Engineer: The target is the DUF192 domain-containing protein from Candidatus Altarchaeota.

Target sequence: MTNKTQDFAISENAKLADSFFGRFRGLMLSAPKDIVLVSPKETIAHSSIHMLFMRFPIDVIWLSSEMVVVDIQRKLKPNTMKISKPQKAAKYVVEIGHGDAGKTKIGDTLGFI

Starting nanobody sequence: QVQLQESGGGLVQPGGSLRLSCAASGFTGNDGYLSWVRQAPGEGREWVSSIKLSGGGIYYADSVKGRFTIARDNVKNTLYLLMDSLKSDDTAVYYCAKINFIYYYGPMTVYWGQGTQVTVSS

Analyst: All structures and binding outcomes here are computational predictions, not assay results.

Engineer: Numbering each chain sequentially, the first variant has I102G and M108I in the binder's CDR3 loop. I102 grazes target F24, while M108 rests on target H50, L52 and I83. Tell me whether predicted binding is better or worse than at the start.

Analyst: Worse, so the starting design remains the baseline. No reliable pose emerges to explain it. Glycine may loosen the loop, or branched isoleucine may fit less well than flexible methionine.

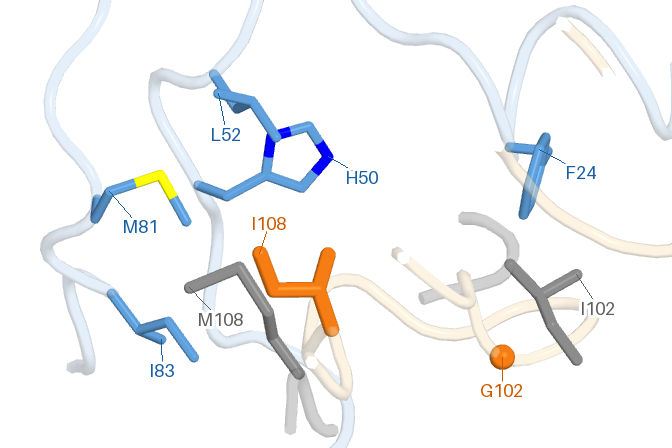
M108I and I102G are shown with old side chains gray, new ones orange, and target residues, including F24, H50 and I83, blue. Only one of the repeated predictions is pictured each time, with dashes for its possible hydrogen bonds; a bond that most other predictions lack is treated as absent in the text.

Engineer: Next come Y59L in CDR2 and Y104T in CDR3. Y59 touches target L29 and F53. Y104 contacts target R23, R25, G26, L37 and I49, and its backbone hydrogen-bonds to F24 and H50. Would this variant be expected to bind weaker or stronger?

Analyst: Stronger, most likely, and both mutations join the baseline. L59 keeps the same partners, while T104 retains the backbone bonds and packing against target R25, G26 and L37. Binder I99, Y103 and Y105 gain contacts with target M81, F20 and L37, respectively. Smaller side chains may let the binder settle closer, though neither mutation is isolated.

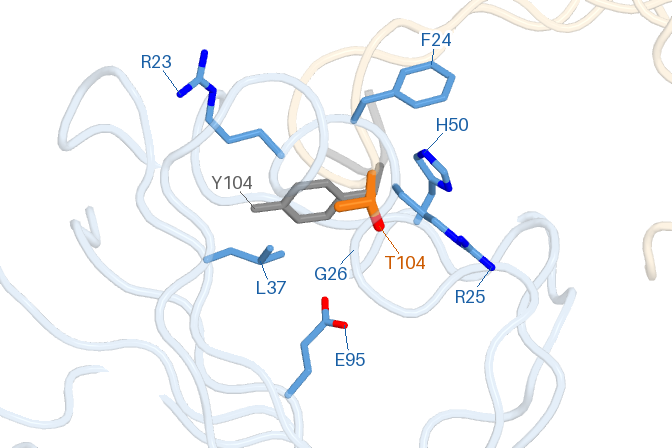
Y104T is shown among target R23, F24, R25, G26, L37 and H50.

Engineer: In CDR3, Y105 touches target R23, L37 and P40 and hydrogen-bonds to V38's backbone, while G106 pairs backbones with target S48. Could Y105F with G106M boost affinity?

Analyst: No, the prediction is reduced binding, and the baseline stays. With the pose uncertain, I can only suggest that this version of the loop misses the tyrosine hydroxyl or glycine's flexibility.

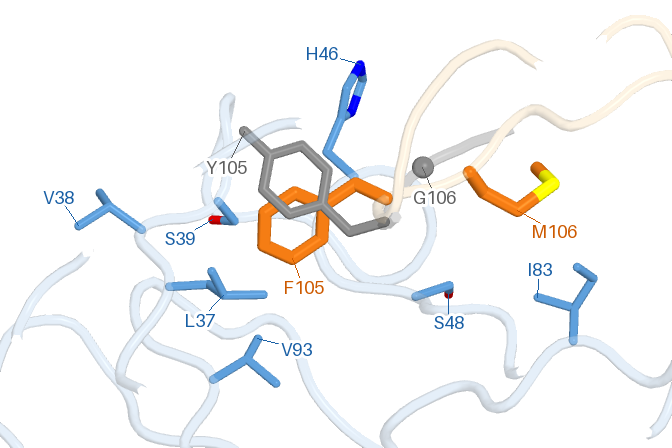
Y105F and G106M appear beside target L37, V38, S48 and I83.

Engineer: Take Y103M and T104H in CDR3. Y103 lies against target F20, R23 and F24, and T104 against target R25, G26 and L37. Both make backbone hydrogen bonds. Tell me whether modelled binding gets better or worse.

Analyst: Neither; it looks about equal, so the baseline is unchanged. The backbone bonds persist. M103 packs only against target F24, while H104 trades target L37 for M28, I49 and E95, adding hydrogen bonds to E95 and H50's backbone. Gains and losses may cancel.

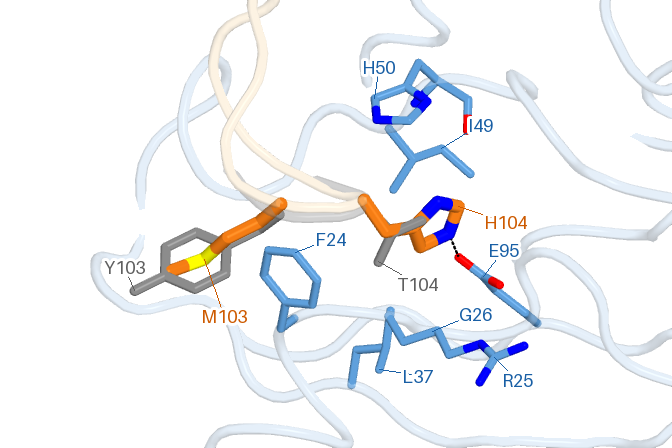
T104H and Y103M are drawn with target F24, I49, H50 and E95.

Engineer: Binder L59 covers target L29 and F53, and binder M108 meets target H50, L52 and I83. Would a variant with L59Y and M108L bind weaker or stronger?

Analyst: Weaker, by prediction, so neither is kept. There is no dependable pose. Restoring tyrosine may undo part of the earlier gain, or leucine may lack methionine's reach.

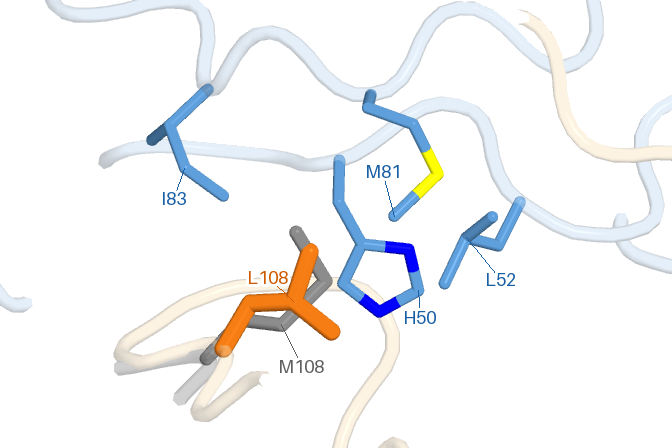
M108L is shown near target H50, L52, M81 and I83.

Engineer: Now L59I, F101L and Y105S. L59 touches target L29 and F53; F101, in CDR3, sits against target M28, H50, L52 and F53; Y105 meets target R23, L37, V38 and P40. Could these raise affinity?

Analyst: No, computed binding falls sharply, and all are dropped. The contacts are unresolved, but removing two aromatic rings plausibly leaves hydrophobic target surface poorly covered.

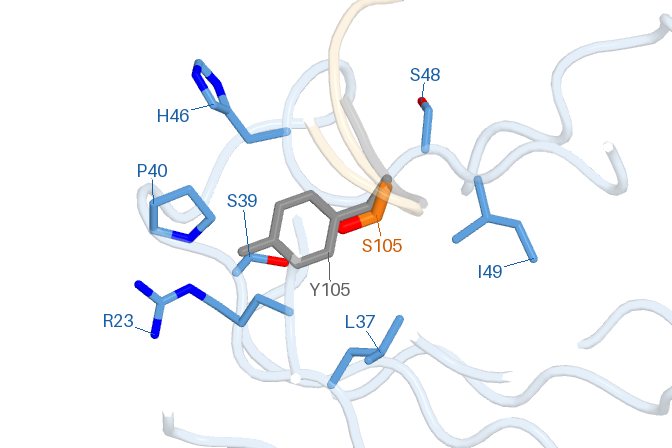
Y105S appears among target R23, L37, P40 and I49.

Engineer: Y33 in CDR1 and S50 in CDR2 both touch target F53. Tell me whether Y33G with S50D leaves predicted binding better or worse.

Analyst: Far worse, so the baseline stands. No trustworthy pose is available. Glycine removes a ring beside target F53, and aspartate brings a charge near that nonpolar side chain; either could be costly.

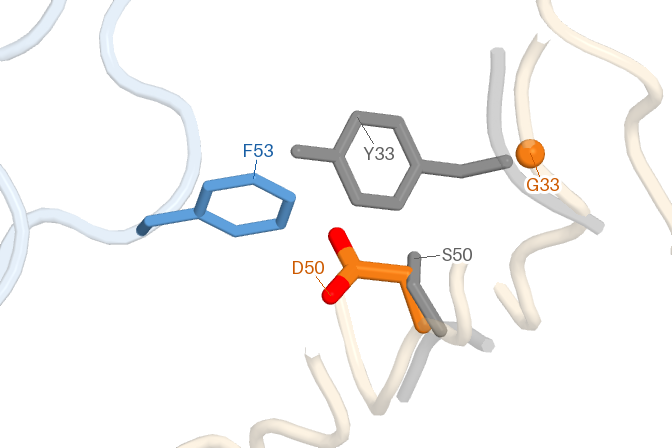
S50D and Y33G are overlaid on the earlier design's pose beside target F53.

Engineer: Consider Y103M, T104H and Y105F together. On the target, Y103 touches F20, R23 and F24; T104 touches R25, G26 and L37; Y105 touches R23, L37 and P40 and bonds to V38. Would binding be weaker or stronger?

Analyst: Much stronger in the prediction, and all three enter the baseline. F105 gives up the hydrogen bond but adds packing against target V38, S39, S47, I49 and V93. H104 hydrogen-bonds to target E95 and H50, and M103 touches target F24. Binder M108 gains target M81, while binder S50 and L59 lose target F53 and L29, respectively.

Since Y103M with T104H is about neutral, Y105F makes the difference here, perhaps because a ring without a hydroxyl buries more easily. Context seems to matter, as Y105F fares worse when paired only with G106M.

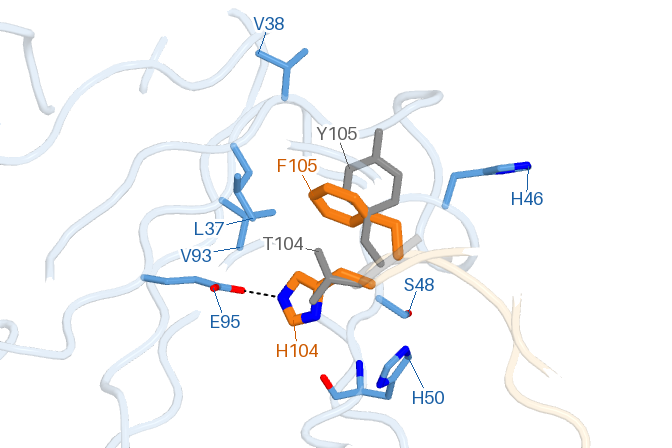
T104H and Y105F are shown with target L37, V38, H50, V93 and E95.

Engineer: Binder F101 contacts target M28, H50, L52 and F53, and binder I102 only brushes target F24. Could F101L with I102K boost affinity?

Analyst: No, binding is expected to decline, and neither stays. L101 loses target M28 while keeping the rest, and K102 finds no lasting partner. Leucine may be too small to span the patch.

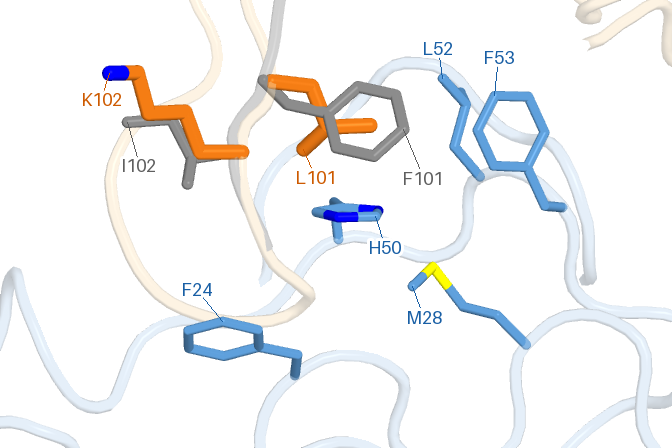
F101L and I102K appear with target F24, M28, H50, L52 and F53.

Engineer: Next are I102R and G106M. I102 skims target F24, and G106 makes its backbone bond with target S48. Tell me whether modelled binding is better or worse.

Analyst: Far better, and both are carried forward. M106 keeps that bond and packs against target S48 and I83, while binder M108 loses target M81 and I83. R102 makes no stable contact. Methionine may fill space that glycine leaves empty in the remodelled loop, and arginine may suit an exposed position, but their effects can't be separated.

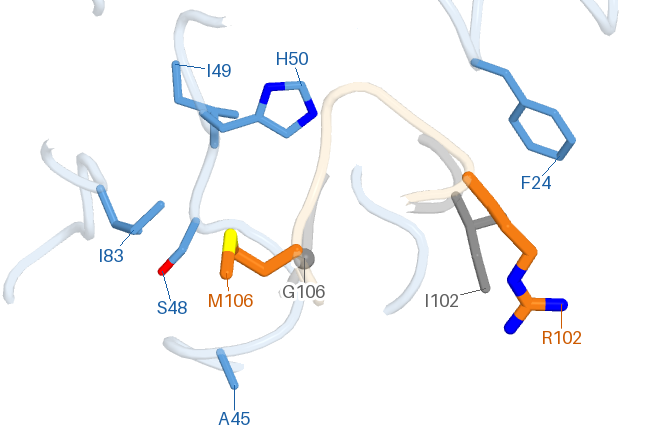
G106M and I102R are drawn near target F24, S48 and I83.

Engineer: Suppose tyrosines return through L59Y, H104Y and F105Y. L59 touches target L29 and F53, H104 bonds to target F24, H50 and E95, and F105 nestles among target L37, V38, S39, P40, S47, I49 and V93. Would binding be weaker or stronger?

Analyst: Much weaker, as computed, and the baseline holds. The pose is unclear, but tyrosines could disrupt the bond to target E95 or crowd the pocket around binder position 105.

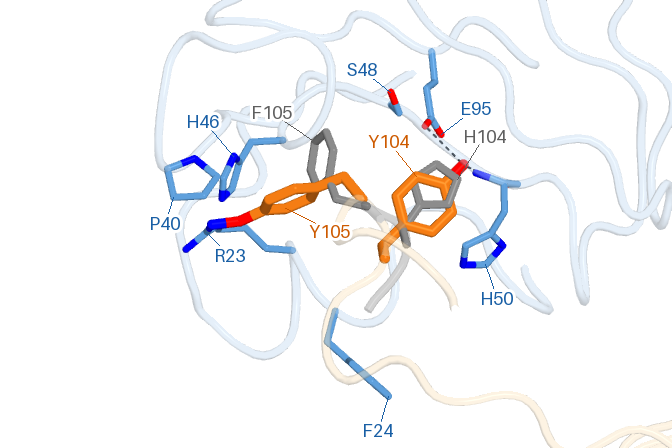
F105Y and H104Y are shown beside target P40, S48, H50 and E95.

Engineer: Binder Y33, L59 and F101 converge on target F53, with F101 also covering target M28, H50 and L52. Could Y33L, L59I and F101T improve affinity?

Analyst: No, they are predicted to reduce it greatly, and none is retained. No convincing complex emerges. Smaller side chains may dismantle the hydrophobic enclosure of target F53.

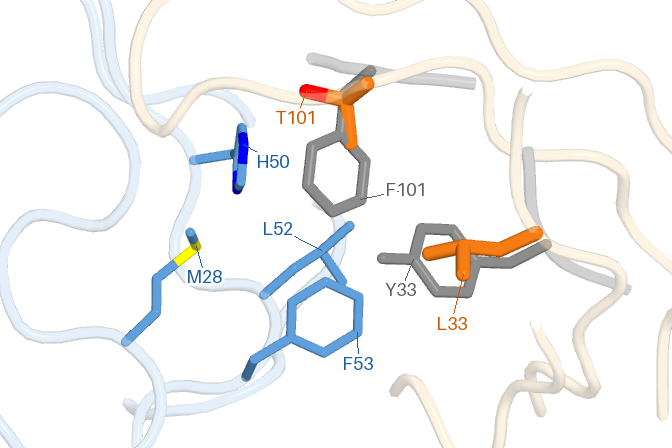
F101T and Y33L appear around target M28, H50, L52 and F53.

Engineer: L59M and F101Y are more conservative mutations at two of those positions, which face target L29, M28 and F53 among others. Tell me whether predicted binding ends up better or worse.

Analyst: Far worse, so both are discarded. Without a reliable pose, the cause is open. A hydroxyl at 101 may be hard to bury, or methionine may fit poorly at 59.

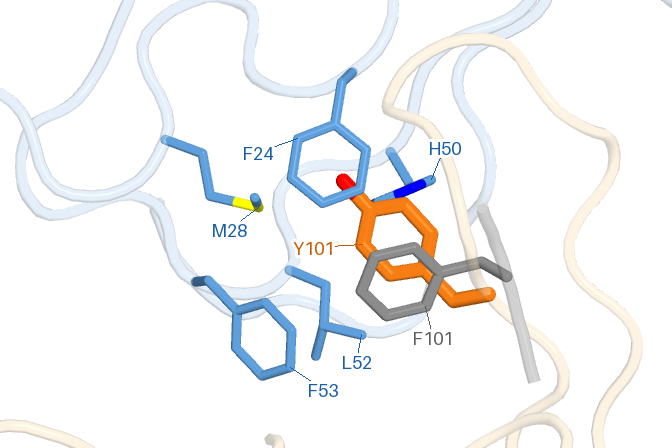
F101Y is shown with target F24, M28, H50, L52 and F53.

Engineer: Binder Y33 leans on target F53, and binder F105 fills the pocket lined by target L37, I49 and V93. Would the Y33P, F105R variant bind weaker or stronger?

Analyst: Much weaker is the expectation, leaving the baseline as it is. Its placement is uncertain. Arginine would bring charge into a largely nonpolar pocket, and proline could distort CDR1.

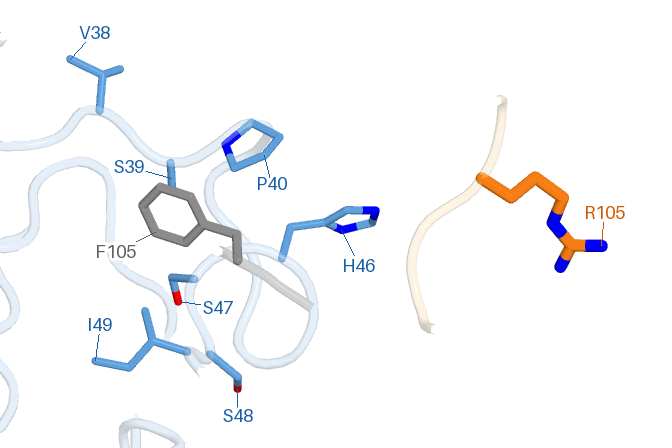
F105R is laid onto the earlier design's pose near target V38, P40, S47 and I49.

Engineer: What about H104Y and F105Y with L59 left alone? H104 bonds to target E95 and H50, and F105 occupies that same pocket. Could this boost affinity?

Analyst: No, modelled binding drops steeply, and neither is adopted. These mutations are therefore damaging even without L59Y. Contacts can't be assigned, though two larger side chains may overfill this site.

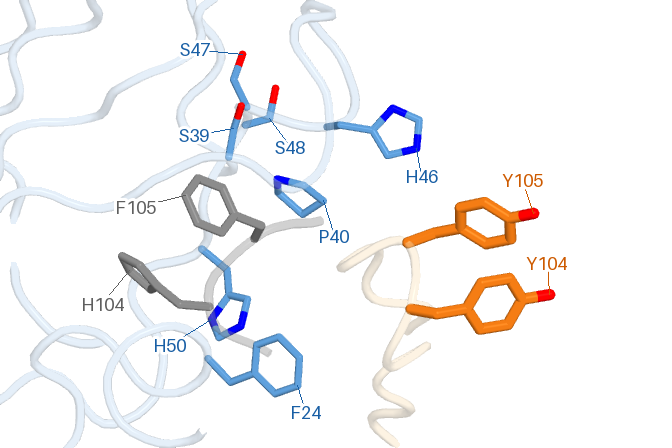
F105Y and H104Y are overlaid on the earlier design's pose by target F24, P40, S47 and H50.

Engineer: Now Y33W and M103W. Y33 touches target F53, while M103 touches target F24 and P40 and bonds through its backbone to H50. Tell me whether computed binding is better or worse.

Analyst: Worse, so the baseline remains. W33 still meets target F53, and W103 trades target P40 for F20 while keeping F24 and the backbone bond. Binder H104 gains target R25. These contacts don't explain the decline.

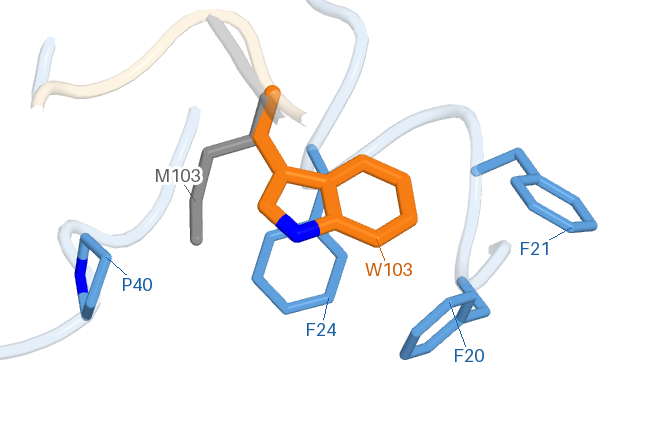
M103W is drawn beside target F20, F21, F24 and P40.

Engineer: In CDR3, F105 reaches target L37, I49 and V93, whereas V110 hardly meets target M81. Would F105L with V110L bind weaker or stronger?

Analyst: Far weaker, according to the prediction, and neither is kept. No clear pose results. Leucine may fill the pocket less completely than a flat ring, although V110L could also contribute.

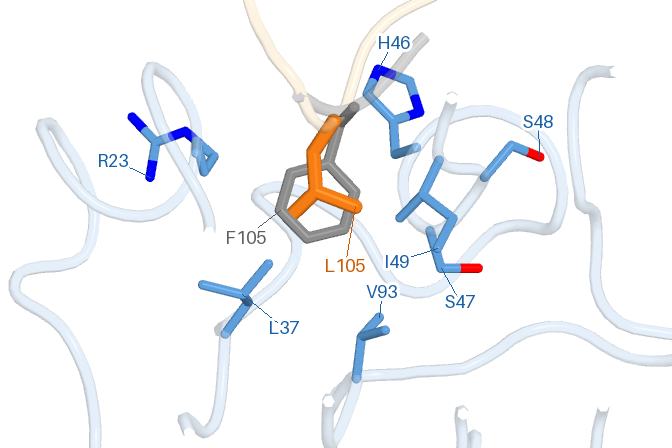
F105L appears among target L37, S47, I49 and V93.

Engineer: Binder H104 packs against target G26, I49 and E95 and bonds to F24, H50 and E95. P107, also in CDR3, has no persistent contact. Could H104S with P107Y raise affinity?

Analyst: No, predicted binding is much reduced, so the baseline stays. The geometry is unresolved. Serine may be too short to reach target E95, and losing proline may relax a useful loop shape.

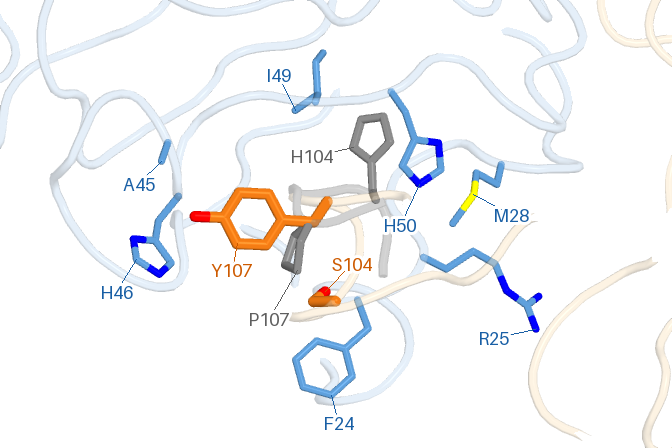
H104S and P107Y are laid onto the earlier design's pose near target F24, H46, I49 and H50.

Engineer: Which design comes out best overall?

Analyst: The one carrying Y59L, I102R, Y103M, Y104H, Y105F and G106M relative to the start. It has a confidently modelled interface and far better predicted binding.

Final sequence: QVQLQESGGGLVQPGGSLRLSCAASGFTGNDGYLSWVRQAPGEGREWVSSIKLSGGGILYADSVKGRFTIARDNVKNTLYLLMDSLKSDDTAVYYCAKINFRMHFMPMTVYWGQGTQVTVSS

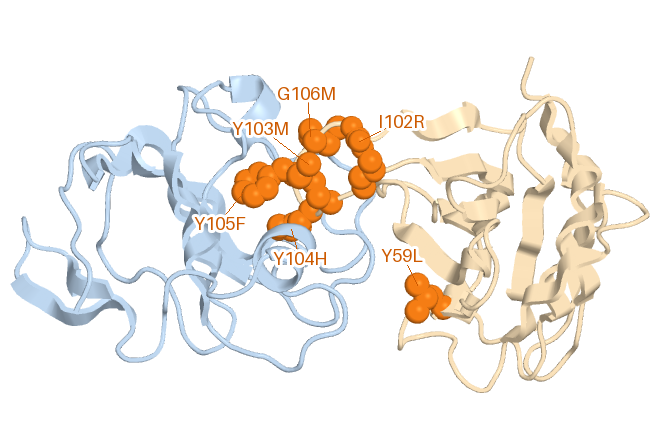
The whole final complex shows the target in pale blue, the binder in pale orange, and side chains differing from the start as orange spheres.

Engineer: What does this target want from a binder?

Analyst: The predictions favor a CDR3 whose backbone hydrogen-bonds to target F24, S48 and H50. The clearest side-chain preference is phenylalanine at binder 105, against target L37, I49 and V93, when accompanied by M103 on target F24 and H104 bonding to target E95. In that setting, M106 reaching target I83 is favored together with R102.

They also favor hydrophobic cover around target F53, from aromatic Y33 and F101 and aliphatic L59. The binder's framework adds contacts that no mutation probes: W47 on target L52, F53 and N79; V37, R45 and W112 on target M81; and a salt bridge from D62 to target R55.

The predictions argue against shrinking F101 or giving it a hydroxyl, replacing Y33, placing charge near target F53 or in the pocket holding F105, and disturbing the binder's H104 and F105 pair. These cautions come from combined mutations, so each individual contribution remains an inference.